# Design review: a nanobody against a peptidase S26 domain protein

Target, a peptidase S26 domain-containing protein from Actinomycetota (possibly one domain of it): MRTASIRRRGLVLWVAVAALAVALARRSERVEVAGGSMRPTLQPGDRVLVWRTRRVLPGTLVVLPDPRVGSRPLVKRVAAGQGATLFVGGKDLRAGPDEVLLLGDDPGSSTDSRTFGPVRVDALGGRVVYRYAPRTRAGRVR

Starting nanobody: QVQLVESGGGLVQAEGSLRLSCLVSGDILDVYSMGWYRQAPGKQREFVARIWSSGSTEYADSVRGRFTISKDNSKKTLYLQMGSLQPEDTAVYYCRLYAEGDYWGQGTQVTVSS

Predicted starting complex, target first:
Amino acid sequence: MRTASIRRRGLVLWVAVAALAVALARRSERVEVAGGSMRPTLQPGDRVLVWRTRRVLPGTLVVLPDPRVGSRPLVKRVAAGQGATLFVGGKDLRAGPDEVLLLGDDPGSSTDSRTFGPVRVDALGGRVVYRYAPRTRAGRVR
Amino acid sequence: QVQLVESGGGLVQAEGSLRLSCLVSGDILDVYSMGWYRQAPGKQREFVARIWSSGSTEYADSVRGRFTISKDNSKKTLYLQMGSLQPEDTAVYYCRLYAEGDYWGQGTQVTVSS
Repeated sequence: MRTASIRRRGLVLWVAVAALAVALARRSERVEVAGGSMRPTLQPGDRVLVWRTRRVLPGTLVVLPDPRVGSRPLVKRVAAGQGATLFVGGKDLRAGPDEVLLLGDDPGSSTDSRTFGPVRVDALGGRVVYRYAPRTRAGRVR
Repeated sequence: QVQLVESGGGLVQAEGSLRLSCLVSGDILDVYSMGWYRQAPGKQREFVARIWSSGSTEYADSVRGRFTISKDNSKKTLYLQMGSLQPEDTAVYYCRLYAEGDYWGQGTQVTVSS
């Protein structure tokens, strides 16, 4: 039989652990990849974990809203950010201080910043951090 | 699926003004850039104006100084304020969303009489 003091300390610990778990779960999202614009890095049907953050670096994968019905988010790669200029599609594109330039990894099938220009960081859904399915391709995405 | 619905077209005298509106279904107006195009009978669709997500604007030479593109994210609406209209501005005007996929409105007719 535990004393009331020991049982109370155990309860407080579990409440704190549960609160932390909820906070972490609220910052993450499971996303199924639609489309092929990120081939070969991601395939349609890949399942990835997205961390909700506004801190994104060049080279990372990010999600943004898809205007299509049945909306799975789009995934693109940050090619440049914060005041950088990128020459693509025969022209210079410039990211403002709170913007990024996004490119898909499949040059033949991606509609990205070559078409829609820079995207504000606060419009992004977050950063792809891990592919968890299928198991044969599970791991960090790079 | 995002839909784009233009309105505000009509018949107007030369040197007159119109304001076109494009209502956007969905919360994407502040994510992607948008623009206006026009198509006169027998001609190819041509670029008129574009507004980037940052608010920066770009115009075709034929309309620079006469037309103003703007948006209101809270109303999910893209605008084209057209001034000093001339008969050669007569066309069906389309709004466009620049995103993955092909997103155009169905168009609104603008007719400028002399």

The site centered on target Leu64, Pro65, Pro67 and Phe116, a nonpolar surface bordered by Thr111, Thr115 and the loop from Gly117 to Arg120. Its charged residues were Arg68, Lys76, Glu99 and Arg120. Numbering is sequential along each chain and follows no antibody scheme.

All structures and binding effects described here were computed, and none was measured. Each trial made one binder mutation in the best design so far, called the reference, and was judged against it.

## The surface around target Pro65 and Phe116

Trial 1, Val31→Leu in CDR1, was predicted to be very harmful. Valine had rested against target Pro65 and Ala123, whereas the leucine variant could not be placed reliably on the target. The longer side chain may have needed more room than this spot offered.

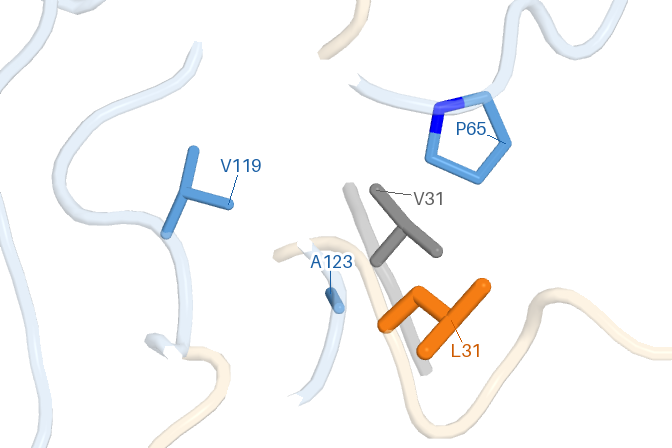
Val31→Leu, with the old side chain in gray, the new one in orange and target Pro65, Val119 and Ala123 in blue. These views use one predicted model apiece and draw its polar contacts as dashes; the description keeps to bonds found in a majority of the models.

In trial 2, Tyr98→Ile in CDR3 was predicted to be helpful, and the variant became the reference. Tyrosine had touched target Thr115 and Phe116, while isoleucine kept only Thr115. Binder Arg50 gained a hydrogen bond to the Thr115 backbone, although binder Ser33 lost its bond to the Phe116 backbone and binder Glu100 lost contact with target Leu74. The smaller side chain perhaps let the neighboring loops settle more favorably.

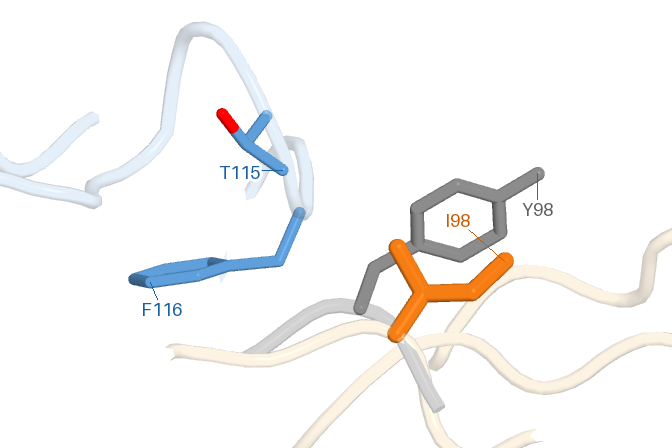
Tyr98→Ile beside target Thr115 and Phe116.

Tyr32→Val in CDR1, trial 3, was predicted to be strongly harmful. Tyrosine had lain against target Leu64, Pro67 and Phe116 and hydrogen-bonded to the Pro65 backbone. No dependable binding mode emerged with valine, which was probably too short to span these residues and had no hydroxyl.

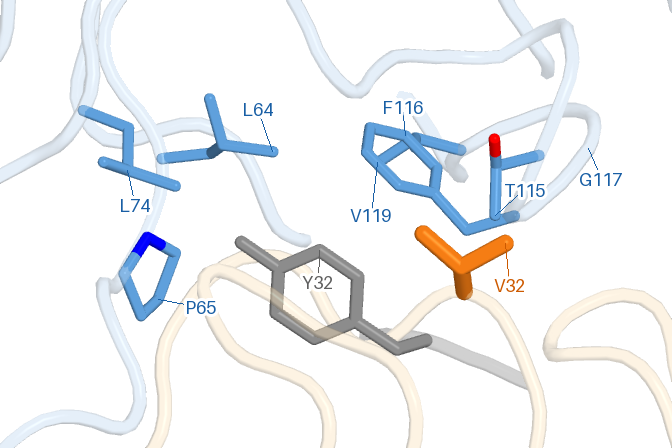
Tyr32→Val, laid onto the earlier design's pose, among target residues including Leu64, Pro65 and Phe116.

Trial 4 made Arg50→Gly in CDR2, with a very harmful predicted effect. Arginine had supplied the hydrogen bond to the backbone of target Thr115, and without it the nanobody's placement was uncertain. Losing that bond, or loosening the backbone with glycine, could have been responsible.

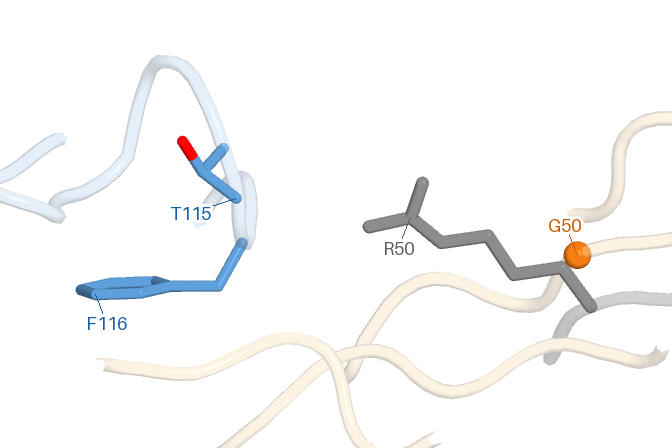
Arg50→Gly near target Thr115 and Phe116.

## The target's Pro67 loop and Phe116–Arg120 stretch

Tyr103→Lys in CDR3 was predicted to be harmful in trial 5. The ring had leaned on target Pro67 and Arg68, but lysine made no lasting contact, and new packing between binder Asp30 and target Arg120 did not compensate. A flexible, positive side chain was plausibly a poor substitute for a flat ring beside proline and arginine.

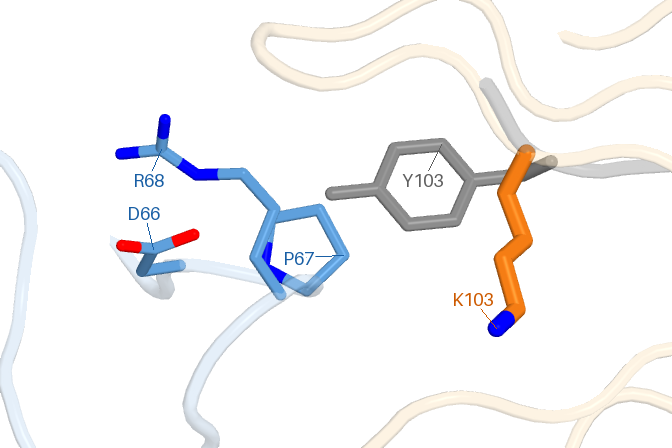
Tyr103→Lys with target Asp66, Pro67 and Arg68.

For trial 6, Ser33→Asn in CDR1, the predicted effect was severely harmful. Serine had only grazed target Phe116 in the reference, yet the variant gave no convincing complex. So slight a contact did not explain the loss, though space for a larger side chain may have been lacking.

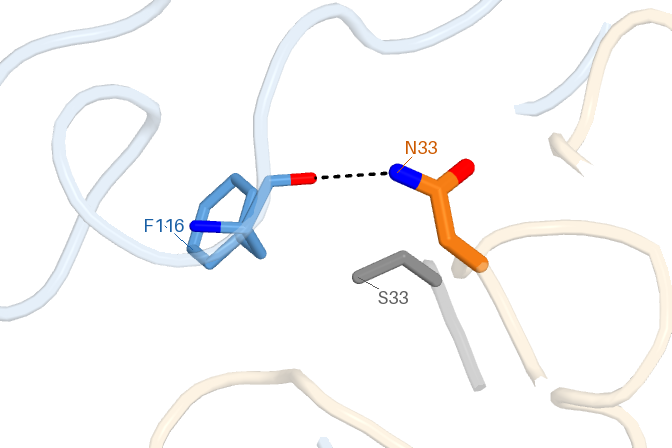
Ser33→Asn next to target Phe116.

Trial 7, Leu97→Met in CDR3, was predicted to be very harmful. Leucine had sat against target Pro67, and with methionine the binding geometry was unresolved. Both are nonpolar, which suggested that leucine's branched, less flexible shape mattered.

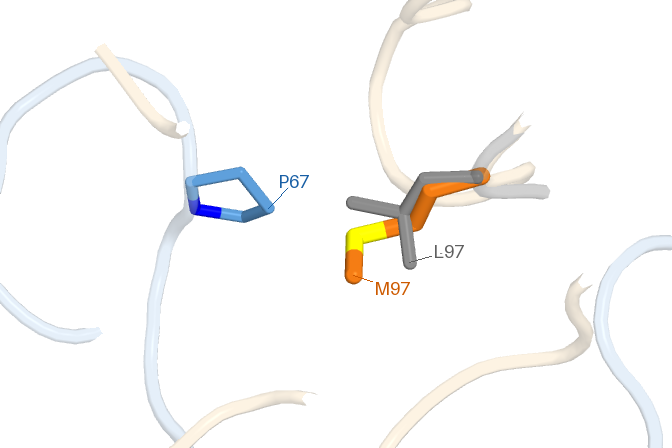
Leu97→Met beside target Pro67.

In trial 8, Ile28→Val in CDR1 was predicted to be harmful. A glancing contact with target Pro65 gave way to packing against Pro67. The backbone of binder Asp30 gained a hydrogen bond to target Arg120, but binder Lys71 also came close to that arginine. Repulsion between the positive charges may have outweighed the gains.

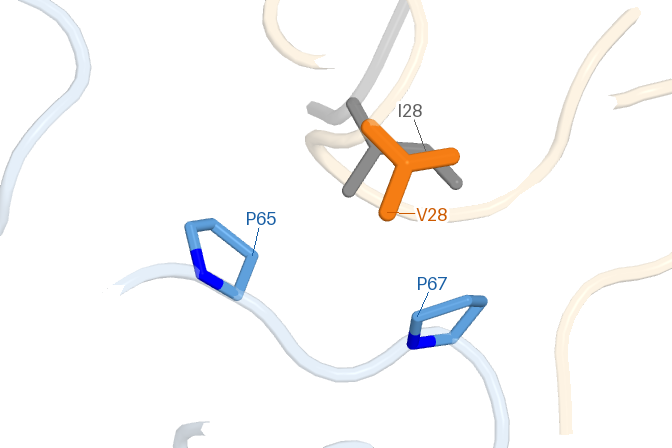
Ile28→Val with target Pro65 and Pro67.

Ser53→Glu in CDR2, trial 9, came out as strongly harmful in the prediction. Serine had hydrogen-bonded to the backbone of target Pro118, and the variant had no trustworthy placement. Glutamate's larger, charged side chain cannot donate such a bond and might also have been repelled by target Glu99.

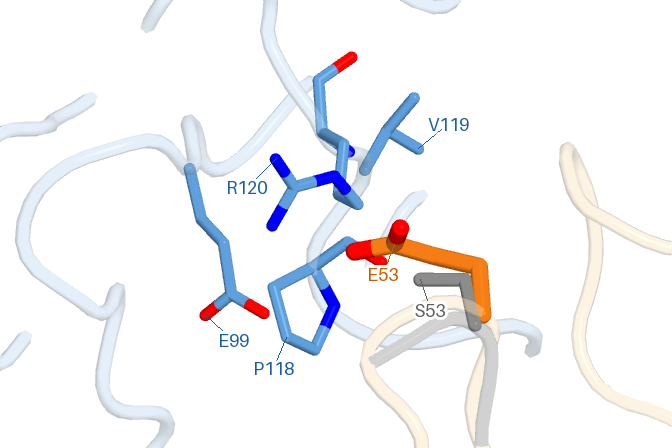
Ser53→Glu among target Glu99, Pro118, Val119 and Arg120.

## The surface between target Pro67 and Thr111

Trial 10 introduced Ala99→Asn in CDR3, which was predicted to be very harmful. Alanine had lightly brushed target Pro67, Thr111 and Phe116, while the asparagine variant found no clear binding mode. A methyl group probably fitted a space too tight for a polar amide.

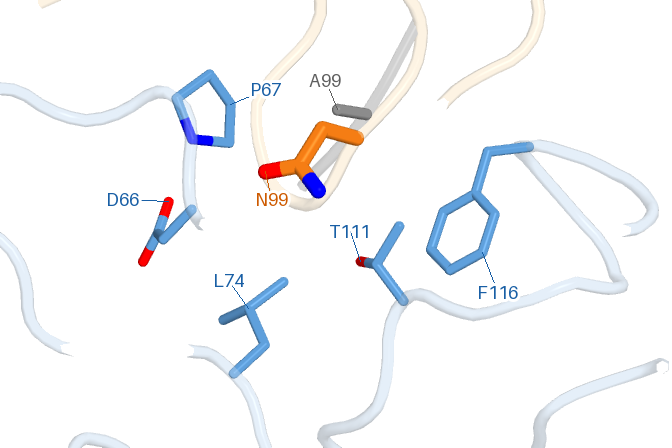
Ala99→Asn among target residues including Pro67, Thr111 and Phe116.

In trial 11, Tyr103→Asp in CDR3 was predicted to be severely harmful. It removed the ring that had covered target Pro67 and Arg68, and the complex could no longer be modelled with confidence. Since lysine had also fared poorly, lost aromatic packing was the likeliest shared cause. Repulsion from target Asp66 may have added to aspartate's cost.

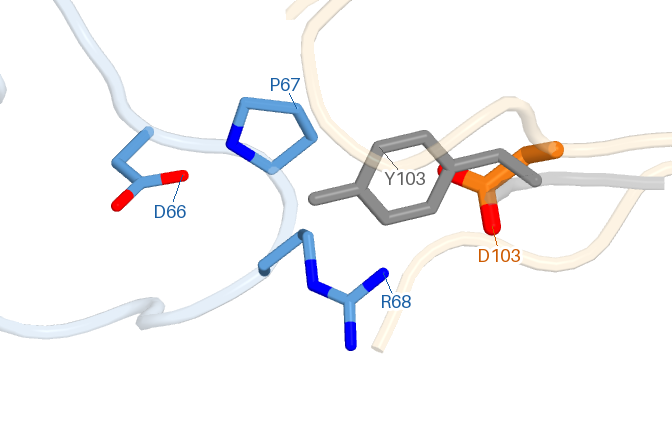
Tyr103→Asp with target Asp66, Pro67 and Arg68.

Tyr32→Phe in CDR1 had a harmful predicted effect in trial 12. Phenylalanine kept the contacts with target Leu64, Pro67 and Phe116 and added Leu74, while binder Asp30 gained packing against target Arg120. However, the hydrogen bond to the backbone of target Pro65 disappeared. The hydroxyl therefore seemed to be worth more than the extra packing.

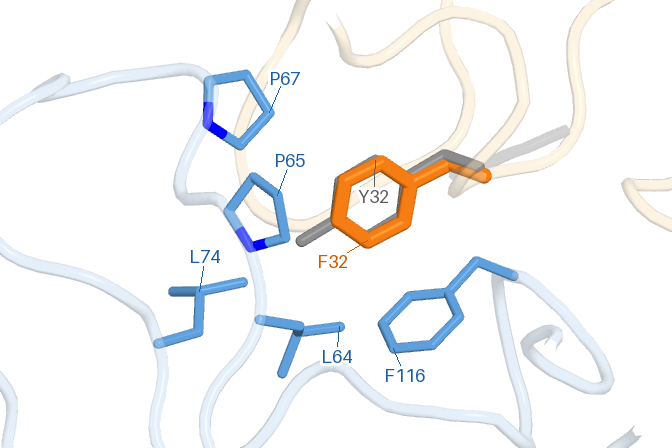
Tyr32→Phe among target Leu64, Pro65, Pro67, Leu74 and Phe116.

Trial 13, Glu100→His in CDR3, was predicted to be very harmful. In the reference, glutamate had formed salt bridges with target Arg68 and Lys76 and lain against Arg68 and Thr111. The variant lacked a reliable placement, plausibly because a mostly neutral ring could not pair with this positive patch.

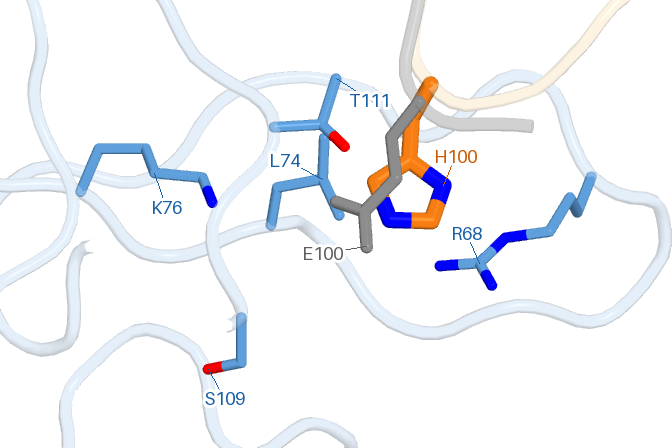
Glu100→His near target residues including Arg68, Lys76 and Thr111.

## The CDR2 and CDR1 contacts

In trial 14, Trp52→Tyr in CDR2 was predicted to be helpful and was carried forward. Tryptophan had contacted only target Gly117 in the reference, whereas tyrosine also reached Phe116. Binder Ser33 regained its hydrogen bond to the Phe116 backbone, binder Asp30 packed against target Arg120, and binder Ser53 switched its bond from the backbone of target Pro118 to that of Arg120. The smaller ring may have allowed a closer fit along this stretch.

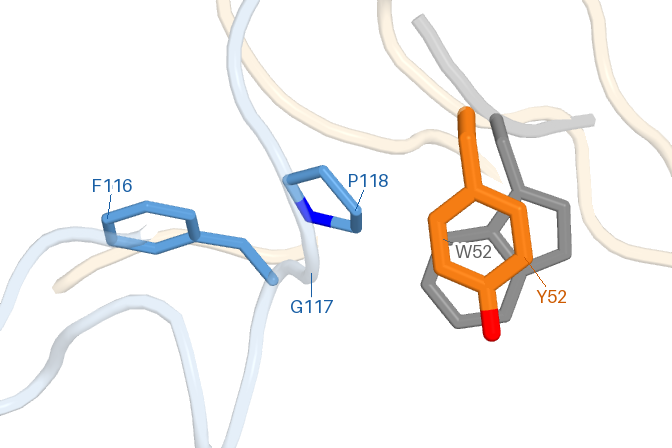
Trp52→Tyr beside target Phe116, Gly117 and Pro118.

Tyr52→Arg, trial 15, was predicted to be strongly harmful. Tyrosine had covered target Phe116 and Gly117, and arginine left the binding mode in doubt. Glycine exposes the backbone around it, a surface that probably suited an aromatic ring better than a long, charged chain.

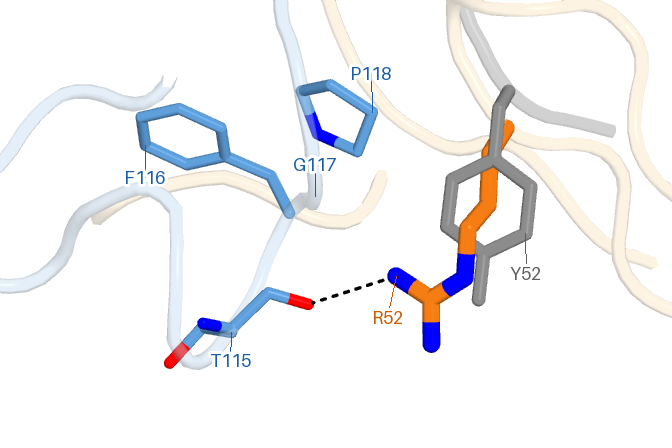
Tyr52→Arg with target Thr115, Phe116, Gly117 and Pro118.

Trial 16 made Ile28→Val in CDR1 of the current reference, where it was predicted to be harmless but brought no gain and was not kept. Packing again moved from target Pro65 to Pro67, and binder Val31 lost contact with target Ala123. Binder Lys71 made no new approach to target Arg120 this time, which might explain the milder result than in trial 8.

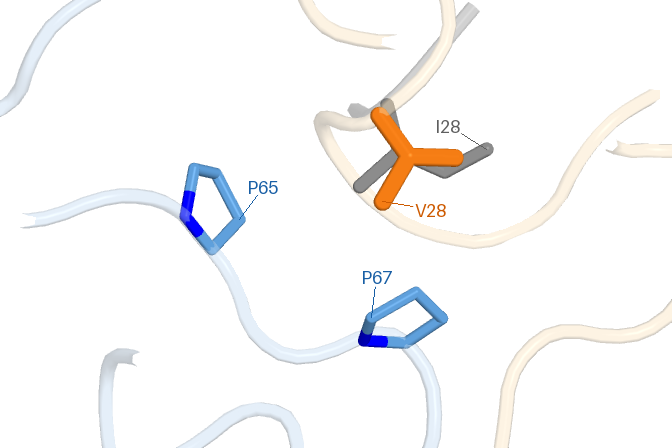
Ile28→Val beside target Pro65 and Pro67.

For trial 17, Ser54→Gly in CDR2, the predicted effect was helpful, and the mutation joined the reference. Serine had touched target Glu99 and hydrogen-bonded to it, while glycine bonded to it through the binder backbone. Glycine's conformational freedom may have let the loop make that bond with less strain.

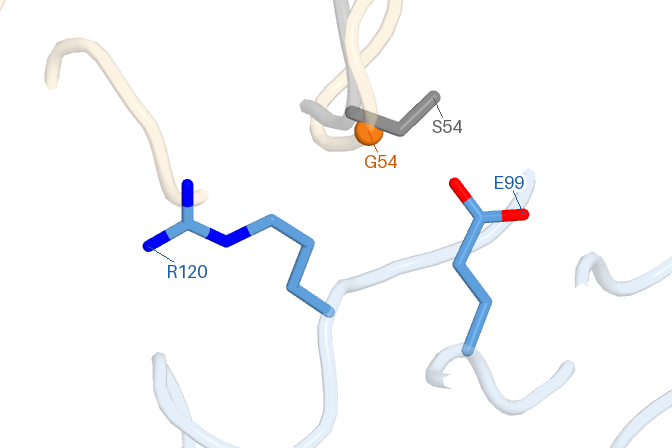
Ser54→Gly near target Glu99 and Arg120.

Trial 18, Tyr32→Arg in CDR1, was predicted to be very harmful. Tyrosine had still joined target Leu64, Pro67 and Phe116 and bonded to the Pro65 backbone, whereas arginine yielded no credible complex. It would probably have put a charge into nonpolar surroundings without reproducing the ring's fit.

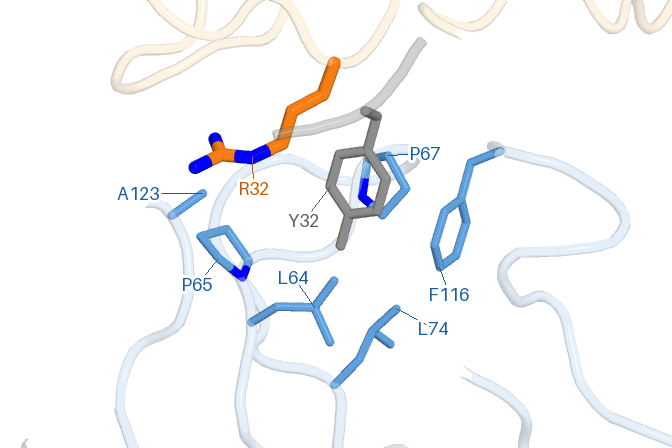
Tyr32→Arg among target residues including Leu64, Pro65, Pro67 and Phe116.

## The whole interface

The best design carried Tyr98→Ile, Trp52→Tyr and Ser54→Gly. It was predicted to be far better than the starting nanobody, although confidence in its modelled interface was only moderate.

Final nanobody: QVQLVESGGGLVQAEGSLRLSCLVSGDILDVYSMGWYRQAPGKQREFVARIYSGGSTEYADSVRGRFTISKDNSKKTLYLQMGSLQPEDTAVYYCRLIAEGDYWGQGTQVTVSS

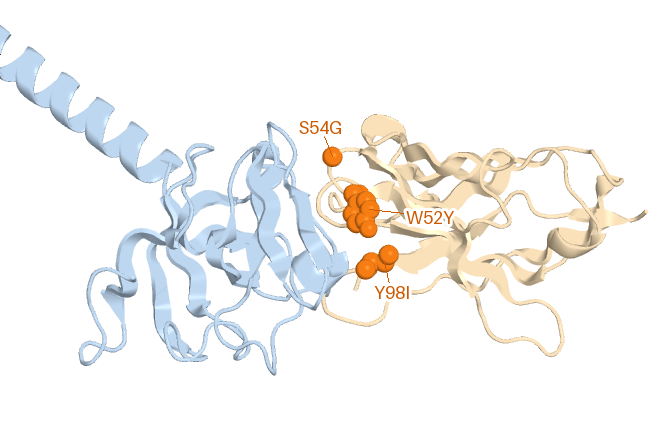
The whole final complex, with the target in pale blue, the binder in pale orange and the side chains that differ from the start as orange spheres.

The predictions favored tyrosine at binder position 32, with its ring against target Leu64, Pro67 and Phe116 and its hydroxyl bonded to the Pro65 backbone. Around target Pro67, they also favored a branched leucine at binder position 97 and an aromatic ring at 103.

Along target Thr115 to Arg120, they preferred isoleucine to tyrosine at binder position 98 and tyrosine to tryptophan at 52, with binder Ser33, Arg50 and Ser53 hydrogen-bonding to the target backbone. Glycine was favored at binder position 54, opposite target Glu99. Binder Glu100 was much preferred to histidine, though its salt bridges were absent from the final model. Binder Val2 against target Pro67 and binder Asp30 against target Arg120 were part of the interface but were never mutated.

The predictions argued against larger side chains at binder positions 31, 33, 53 and 99, and against charged replacements for the rings at 32, 52 and 103. Most positions saw only one alternative, and the largest predicted losses came without a reliable structure, so the reasons offered for them remain inferences.